The target is a SigE family RNA polymerase sigma factor from Nocardioides.

Target sequence: MTDTDDFDHWVAAHWTRLVRTAVLLGCAPSRAEDVVQDALLRCLTKWRHVQRADNREAYVHRILVNAVATAHRPRKFRLVPTADTPDGHRPDDTHDVDTRDAIRRALAALPHDQCQAVVLRHYAHLTEAQMAMVLGVSSGTVKSRLSRAMKALRVDPHLSDLGGTR

Starting binder sequence: MTKEDEENLILLYNIKDYLKEQYEKKKEELKNLTEKNDTSDPEVKEIIEEIEIMLFMKLIEKSIIIDKIEEEIEKIKKK

This is the structural model for those sequences.
């Protein structure tokens, strides 16, 4: 398999997870595929230079986190934009999507840094050391963000309804 | 530290180790689901996404319990 085929194969295998990771990190669902595509194009120029799979995962997620942050950079001059609410999904009477809504609402209630920590650790499966490198913070900061996030999620009413049937 | 506290620490560490092991098993299930599924059927894709989110929720639940256990351990050690 050529190196271009290796990249294409890796992308095909990980695309859906990367798009979901971007959404869970706070990217609007309508923009998540474009943000991931941009991140992957940036990864392509270094794909041959990243020798080990662990390095590839951390590298891709560093690029993705930065791309999501750039896509959501607020403008300084807006106080309360009435149309700035993300609405890639509109609430309706459907009860078939309660689990996905519950997790998204619980994550949205967290401070941004705590949401990042939960998603990177428990969905993207990064180690705490990899997270420290991806986020540019100490391992102690990663642990404290995770601890605070777990305490907040422990009492979140959206998860209590779904987690009540263990 | 009392003898009861020592016995409680042993129990809490054993439960924590068991839960960490179960977490790793569930993590592997999620990784295998996201890495090995190749389907063009939209209904199968939707089902797989539902299972992925359920597994993610299970990982969060186990992590919440592990965090609680670590808090209890620290309380006993501070006595």
């Amino acid at each position: 398999m050529t190196d271009t085929d290796d990249f294409d194969h890796w992308v095909a295998a990980h695309w859906t997870r990367l798009v979901r990771t971007a959404v869970l990190l706070g990217c609007a669902p309508s923009r998540a595929e474009d943000v991931v595509q941009d991140a992957l194009l940036r990864c392509l120029t270094k794909w041959r230079h990243v020798q080990r799979a662990d390095n590839r995962e951390a590298y891709v997620h560093r690029i993705l986190v930065n791309a999501v942050a750039t896509a959501h950079r607020p403008r300084k001059f807006r106080l309360v934009p009435t149309a700035d609410t993300p609405d890639g999904h509109r609430p309706d009477d459907t009860h078939d999507v309660d689990t996905r809504d519950a997790i998204r609402r619980a994550l949205a209630a967290l401070p941004h840094d705590q949401c990042q920590a939960v998603v990177l650790r428990h969905y993207a499966h990064l180690t705490e050391a990899q997270m420290a490198m991806v986020l540019g913070v100490s391992s102690g900061t990663v642990k404290s963000r995770l601890s605070r996030a777990m305490k907040a999620l422990r009492v979140d009413p959206h998860l209590s309804d779904l987690g009540g049937t263990r | 530290m009392t003898k009861e506290d020592e016995e409680n620490l042993i129990l809490l560490y054993n439960i924590k180790d068991y839960l960490k092991e179960q977490y790793e098993k569930k993590k592997e299930e999620l990784k295998n689901l996201t890495e090995k599924n190749d389907t063009s059927d939209p209904e199968v894709k939707e089902i797989i996404e539902e299972i992925e989110i359920m597994l993610f929720m299970k990982l969060i639940e186990k992590s919440i319990i592990i965090d609680k256990i670590e808090e209890e351990i620290e309380k006993i050690k501070k006595k």

All structures and binding outcomes described here are computed predictions, and none has been measured.

The first design puts aspartate in place of Glu52, in the binder's second helix, and its predicted binding is much stronger. The glutamate hydrogen-bonds to the target's Tyr123. Aspartate keeps that bond, lies against both Tyr123 and the target's Arg20, and forms a salt bridge with Arg20, while the binder's Glu49 gives up its own bridge to that arginine. The charge is unchanged, so the gain probably comes from geometry: the shorter side chain appears to hold its carboxylate where it can serve both partners. This design becomes the template for further mutations.

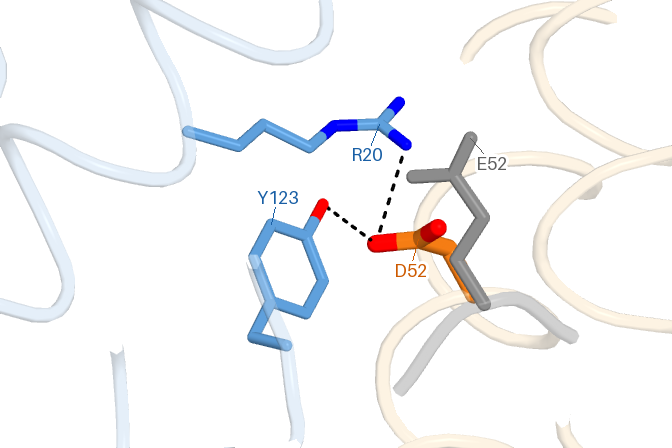
Aspartate in place of Glu52 beside the target's Arg20 and Tyr123, with the old side chain gray, the new one orange and target residues blue. The close-ups each come from a single predicted structure, whose polar contacts are dashed; a bond that most other predictions lack is treated as absent in the text.

With asparagine in place of the neighboring Ile53, the design ranks far lower. The isoleucine rests against the target's Arg100, whose long side chain offers a nonpolar surface below its charged tip. The mutant cannot be placed reliably on the target, so its contacts are unknown, but a small polar amide is probably a poor substitute for hydrocarbon here. The template keeps isoleucine.

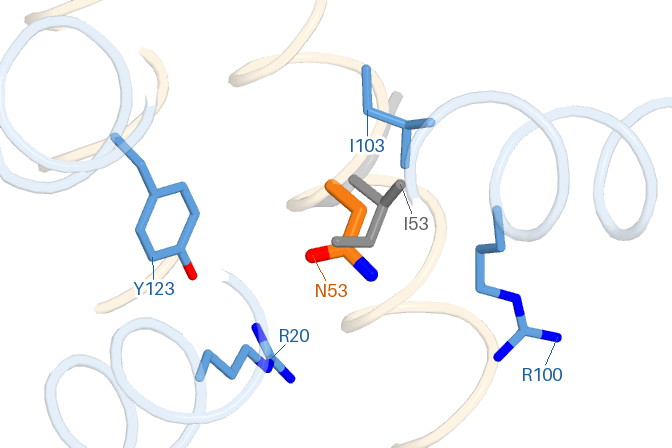
Asparagine in place of Ile53, overlaid on the template's pose, with the target's Arg20, Arg100, Ile103 and Tyr123.

Alanine in place of the binder's Asp52 gives a much poorer predicted binder. The salt bridge to Arg20 and the hydrogen bond to Tyr123 both disappear, and the methyl group only grazes these target residues. Shortness alone is evidently not enough, and the position seems to need the carboxylate. Aspartate stays.

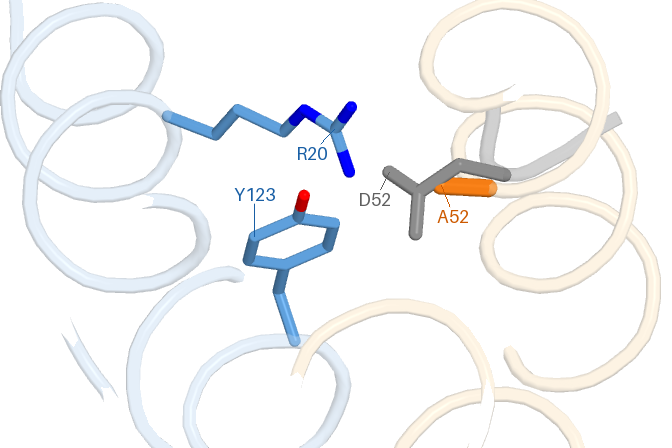
Alanine in place of Asp52, with the target's Arg20 and Tyr123.

The next design combines arginine in place of Ile15 and alanine in place of Lys26, both in the first helix, with phenylalanine in place of Ile53. It ranks higher. Where Ile15 had no lasting contact, Arg15 hydrogen-bonds to the backbone of the target's Gly163. Position 26 makes no lasting contact with either side chain. Phe53 leaves Arg100 for the target's Leu79 and Arg104, and the binder settles into a different position.

In this arrangement the binder's Met57 gains Arg100 and Arg104 but loses Leu159, its Phe56 trades Ile103 for Val119, and its Glu46 loses a salt bridge to Arg100. A larger nonpolar group at position 53 plausibly suits this surface, although no single mutation can be given the credit. All three pass into the new template.

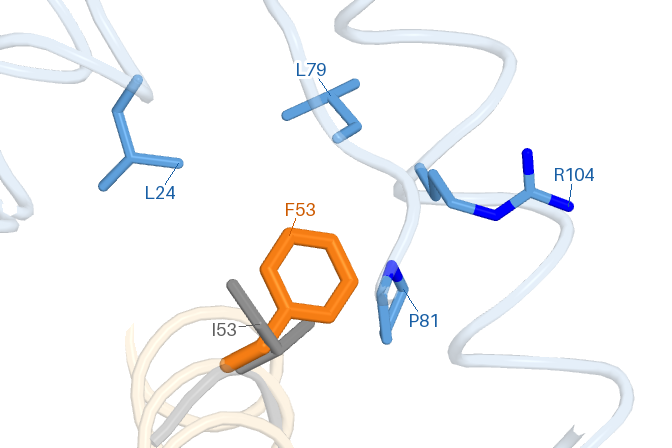
Phenylalanine in place of Ile53, with the old binder overlaid on the new pose and the target's Leu24, Leu79, Pro81 and Arg104.

Predicted binding is about the same with phenylalanine in place of Lys68, toward the far end of the second helix. The lysine lies along the target's Arg154 and hydrogen-bonds to the backbone of Leu159, Ser160 and Leu162. The ring keeps only the Arg154 contact. As the binder repositions, its Glu46 and Glu49 form salt bridges with Arg100 and its Thr34 meets Arg17, while Arg15, Leu30 and Phe53 lose contact with Gly163, Tyr123 and Arg104, respectively. Gains and losses may roughly cancel, and the template is unchanged.

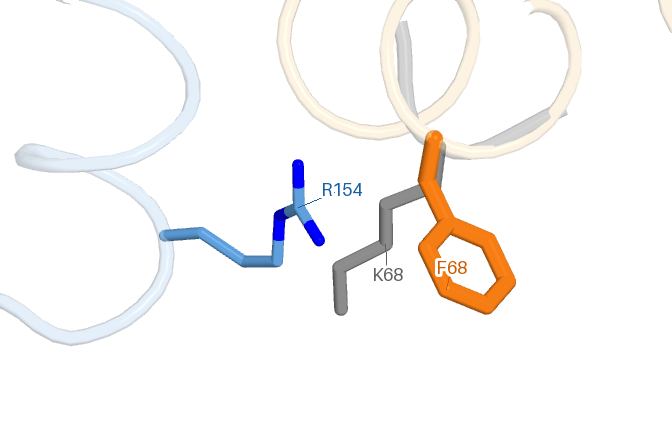
Phenylalanine in place of Lys68 near the target's Arg154, with the old binder overlaid on the new pose.

A design with isoleucine in place of Glu46, early in the second helix, ranks about level with the template. In the template's pose the glutamate has no persistent partner on the target, and isoleucine finds none either, which probably explains why even removing a charge matters so little. The mutation is not carried forward.

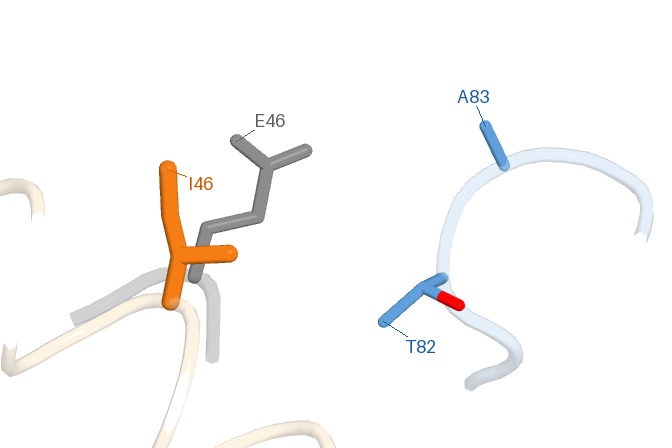
Isoleucine in place of Glu46, with the target's Thr82 and Ala83.

Histidine in place of Lys27, alanine in place of Leu30 and isoleucine in place of Phe56 together make predicted binding much weaker. No dependable model of the complex emerges. In the template, Lys27 leans on the target's His125, while Leu30 touches Tyr123 and hydrogen-bonds through its backbone to Arg17. Phe56 sits among the target's Leu24, Val119, His122 and Tyr123. Losing such a well-surrounded ring is a likely cause, but this design cannot separate the three mutations. The template stands.

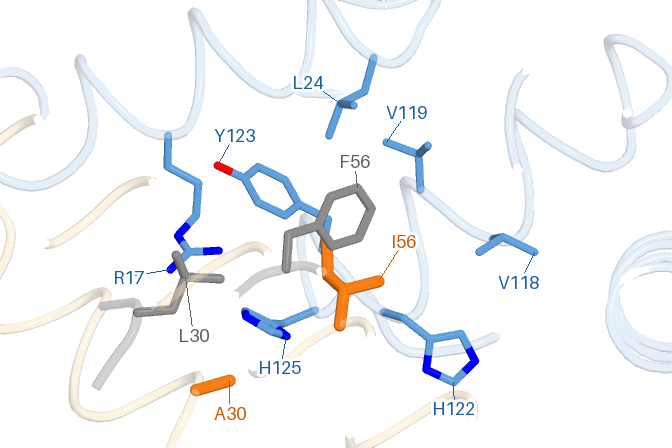
Isoleucine in place of Phe56 and alanine in place of Leu30, with target residues including Arg17, Leu24, Val119, His122 and Tyr123.

Tryptophan in place of the binder's Phe56, on its own, ranks far lower. Again the binder's position on the target is uncertain. Tryptophan is also aromatic, but its double ring may be too large for the space between Leu24, Val119, His122 and Tyr123. Together with the previous design, this suggests a site that selects for shape as well as hydrophobicity. Phenylalanine is retained.

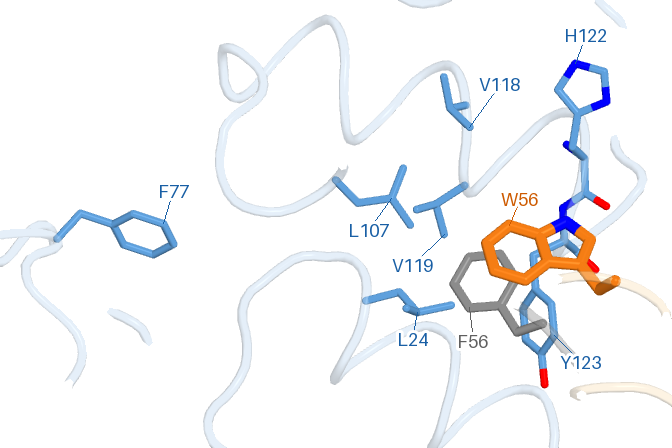
Tryptophan in place of Phe56, among the target's Leu24, Phe77, Leu107, Val118, Val119, His122 and Tyr123.

With isoleucine in place of Leu30, in the first helix, the design is a poorer predicted binder. Leucine's backbone hydrogen bond to Arg17 and its contact with Tyr123 give way to glancing contacts with the target's Arg17 and His125. Isoleucine branches right next to the backbone, which may hinder the approach of Arg17.

Elsewhere, the binder's Asp52 and Asp67 gain salt bridges to Arg17 and Lys151, respectively, and its Phe56 trades Val119 for Leu107. Its Arg15 loses the bond to Gly163, and its Met57 loses Arg104. The template keeps leucine.

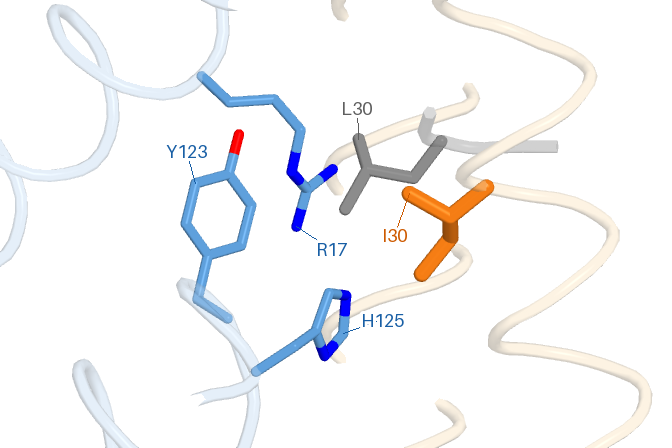
Isoleucine in place of Leu30, with the target's Arg17, Tyr123 and His125.

Another design carries alanine in place of Arg15, phenylalanine in place of Leu30 and tyrosine in place of Lys68, and its predicted binding is far weaker. Ala15 cannot make the hydrogen bond to Gly163. Phe30 lies against the target's Arg17 and His125 without the backbone bond to Arg17, and Tyr68 keeps the Arg154 contact but none of lysine's bonds to the target backbone. The binder also moves, bringing its Lys27 close to the like-charged Arg121 of the target. The combined loss of hydrogen bonds may be responsible, and none of the mutations is kept.

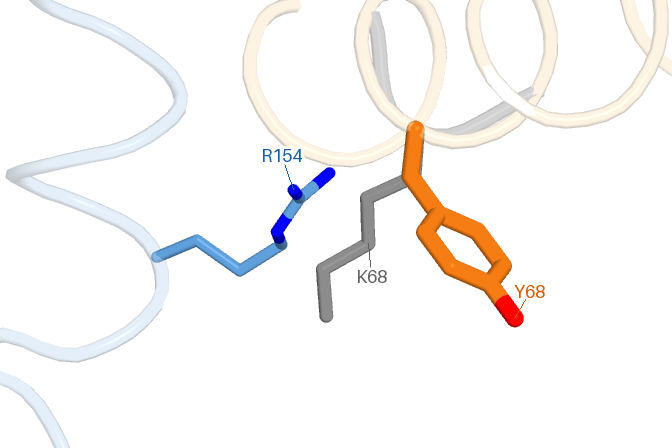
Tyrosine in place of Lys68 near the target's Arg154, with the old binder overlaid on the new pose.

Phenylalanine in place of Arg15, threonine in place of Lys27 and proline in place of Glu50 yield a design that ranks much lower. Phe15 loses the bond to Gly163, whereas Thr27 still reaches the target's His125. Position 50 has no lasting contact before or after, but it lies within the second helix, and proline lacks the amide hydrogen that a helix needs. A distorted helix could explain why the binder moves and its Phe53, Phe56 and Met57 lose Arg104, Val119 and Arg100, respectively, although new contacts form elsewhere and proline is not tested alone. The template is unchanged.

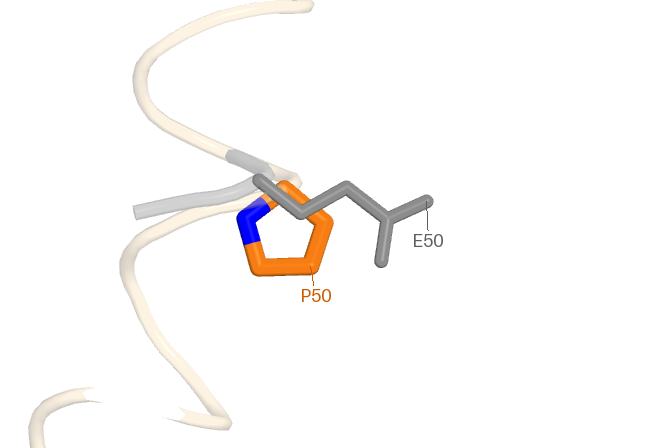
Proline in place of Glu50, with the old binder overlaid on the new pose and no target residue close enough to be drawn.

Valine in place of Ile64, in the second helix, makes predicted binding weaker. Isoleucine fits against the target's Leu153, Arg154 and Leu162, and valine, one carbon smaller, no longer reaches Leu162. The binder's Lys68 also loses its hydrogen bond to the Leu162 backbone, and its Met57 loses Arg104. The extra carbon seems to help fill this largely nonpolar patch, so isoleucine stays.

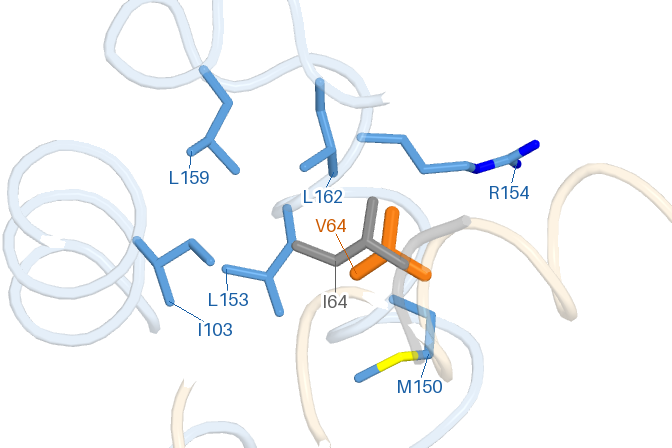
Valine in place of Ile64, with the target's Ile103, Met150, Leu153, Arg154, Leu159 and Leu162.

Alanine in place of Leu30, now as a single mutation, gives a better predicted binder. It gives up the contact with Tyr123 but keeps the backbone hydrogen bond to the target's Arg17. The binder's Asp52 gains a salt bridge to Arg17, its Phe56 trades Val119 for Leu107, its Met57 trades Arg104 for Thr99, and its Arg15 lets go of Gly163.

Most of these adjustments also occur with isoleucine at position 30, so they cannot explain the gain alone. More likely, a small, helix-favoring residue leaves room for Arg17 to engage both this backbone and Asp52. The result also suggests that the earlier triple mutant containing Ala30 suffered from its changes at position 27 or 56. This design becomes the template.

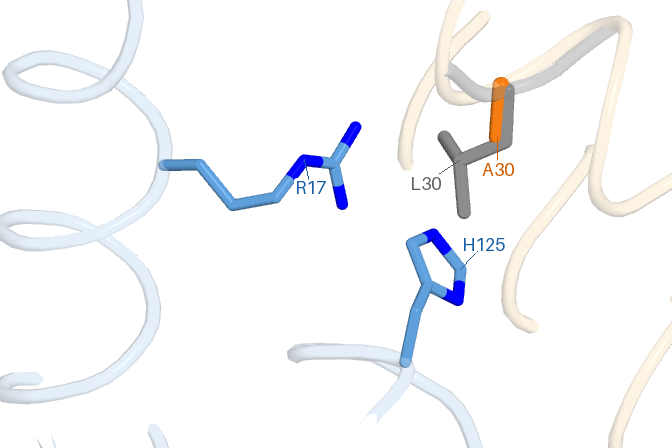
Alanine in place of Leu30 beside the target's Arg17 and His125, with the old binder overlaid on the new pose.

With methionine in place of Asn37, phenylalanine in place of Lys68 and lysine in place of Glu70, the design ranks far lower. Its placement on the target is unreliable. Neither Asn37, in the loop between the helices, nor Glu70, in the second helix, holds a contact in the template. Lys68 touches the target's Arg154, but phenylalanine there made little difference on the previous template. The contacts therefore do not explain the drop, and the mutations are discarded.

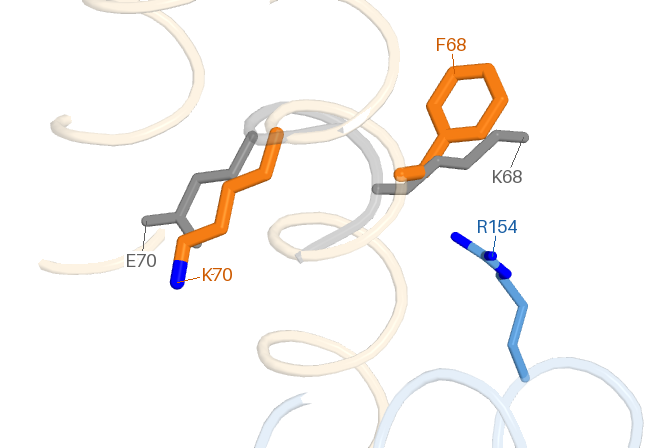
Phenylalanine in place of Lys68 and lysine in place of Glu70, overlaid on the template's pose, with the target's Arg154.

A related design has methionine in place of Asn37, phenylalanine in place of Asp67 and phenylalanine in place of Lys68. It is a much poorer predicted binder, and it too has no trustworthy docked structure. In the template, Asp67 hydrogen-bonds to the target's Ser147, touches Met150 and forms a salt bridge with Lys151. A phenyl ring can make neither polar interaction. However, the other two mutations are shared with the preceding design, so the loss cannot be assigned to position 67. The template stays as it is.

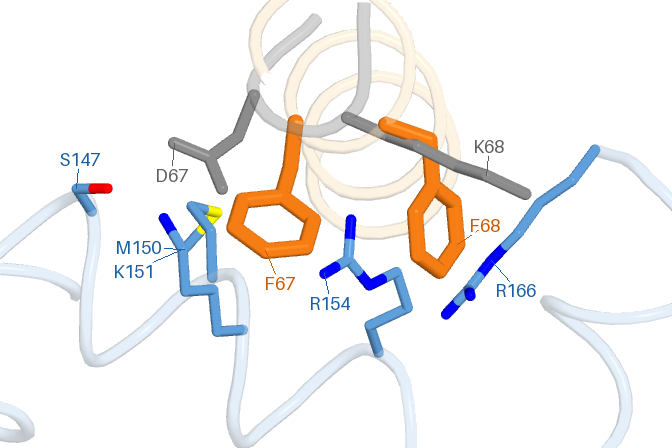
Phenylalanine in place of both Asp67 and Lys68, overlaid on the template's pose, with the target's Ser147, Met150, Lys151, Arg154 and Arg166.

Predicted binding is weaker with phenylalanine in place of Ala30, glutamine in place of Lys31 and asparagine in place of Ile65. Phe30 loses the backbone hydrogen bond and only brushes the target's Arg17, and Gln31 gives up lysine's contact with His125. Asn65, in the second helix, just reaches the target's Thr165, where isoleucine had no lasting contact. The result agrees with a preference for a small residue at position 30, though the other mutations may contribute. None is adopted.

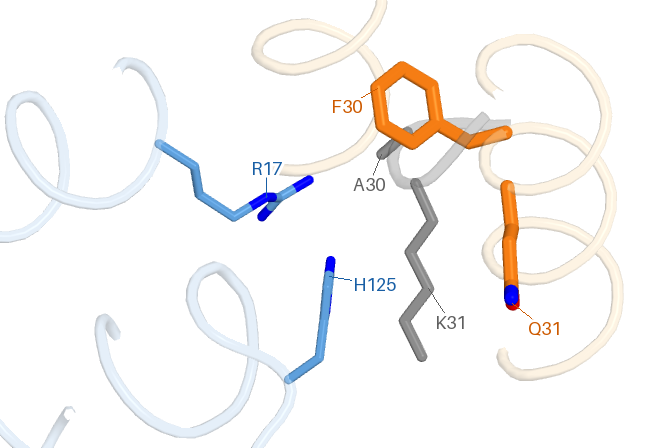
Phenylalanine in place of Ala30 and glutamine in place of Lys31, with the target's Arg17 and His125.

The best design overall is thus the template carrying Arg15, Ala26, Ala30, Asp52 and Phe53. It ranks far higher than the starting binder, and its interface is predicted with confidence.

Final binder sequence: MTKEDEENLILLYNRKDYLKEQYEKAKEEAKNLTEKNDTSDPEVKEIIEEIDFMLFMKLIEKSIIIDKIEEEIEKIKKK

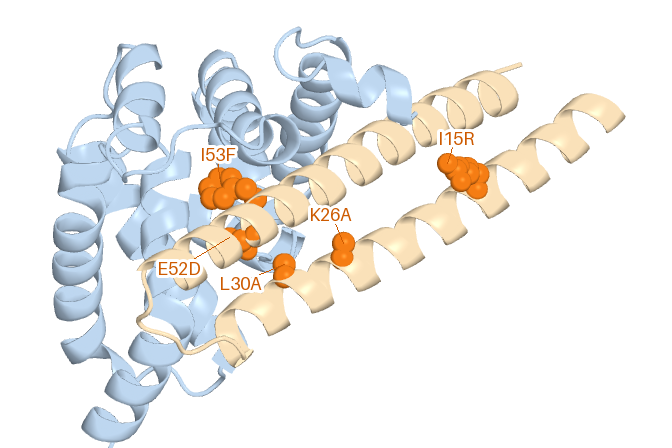
The final complex, with the target pale blue, the binder pale orange and side chains that differ from the start as orange spheres.

Against this target, the predictions favor a helix with closely fitted nonpolar side chains, flanked by acidic ones. On the binder, phenylalanine suits position 56, where it meets the target's Leu24, Ile103, Leu107, His122 and Tyr123. Position 53 favors a sizable hydrophobic residue, here phenylalanine against Leu24 and Arg100. Met57 covers Thr99, Ile103 and Leu159, and isoleucine at position 64 reaches across Leu153, Arg154 and Leu162.

Among the polar positions, the clearest preference is for aspartate at 52, which links the target's Arg17, Arg20 and Tyr123. Position 30 does best with alanine, its backbone bonded to Arg17. In the final model the binder's Asp67 and Glu71 pair with the basic patch of Lys151 and Arg154, and its Tyr23 and Ser63 hydrogen-bond to His122, though none of these is tested singly. Glu46 and Lys68 each tolerated a nonpolar replacement on an earlier template.

The predictions disfavor removing the carboxylate at 52, a small polar residue at 53, a larger ring at 56, a shorter side chain at 64 and a bulky or β-branched residue at 30. Proline within the second helix is probably also best avoided.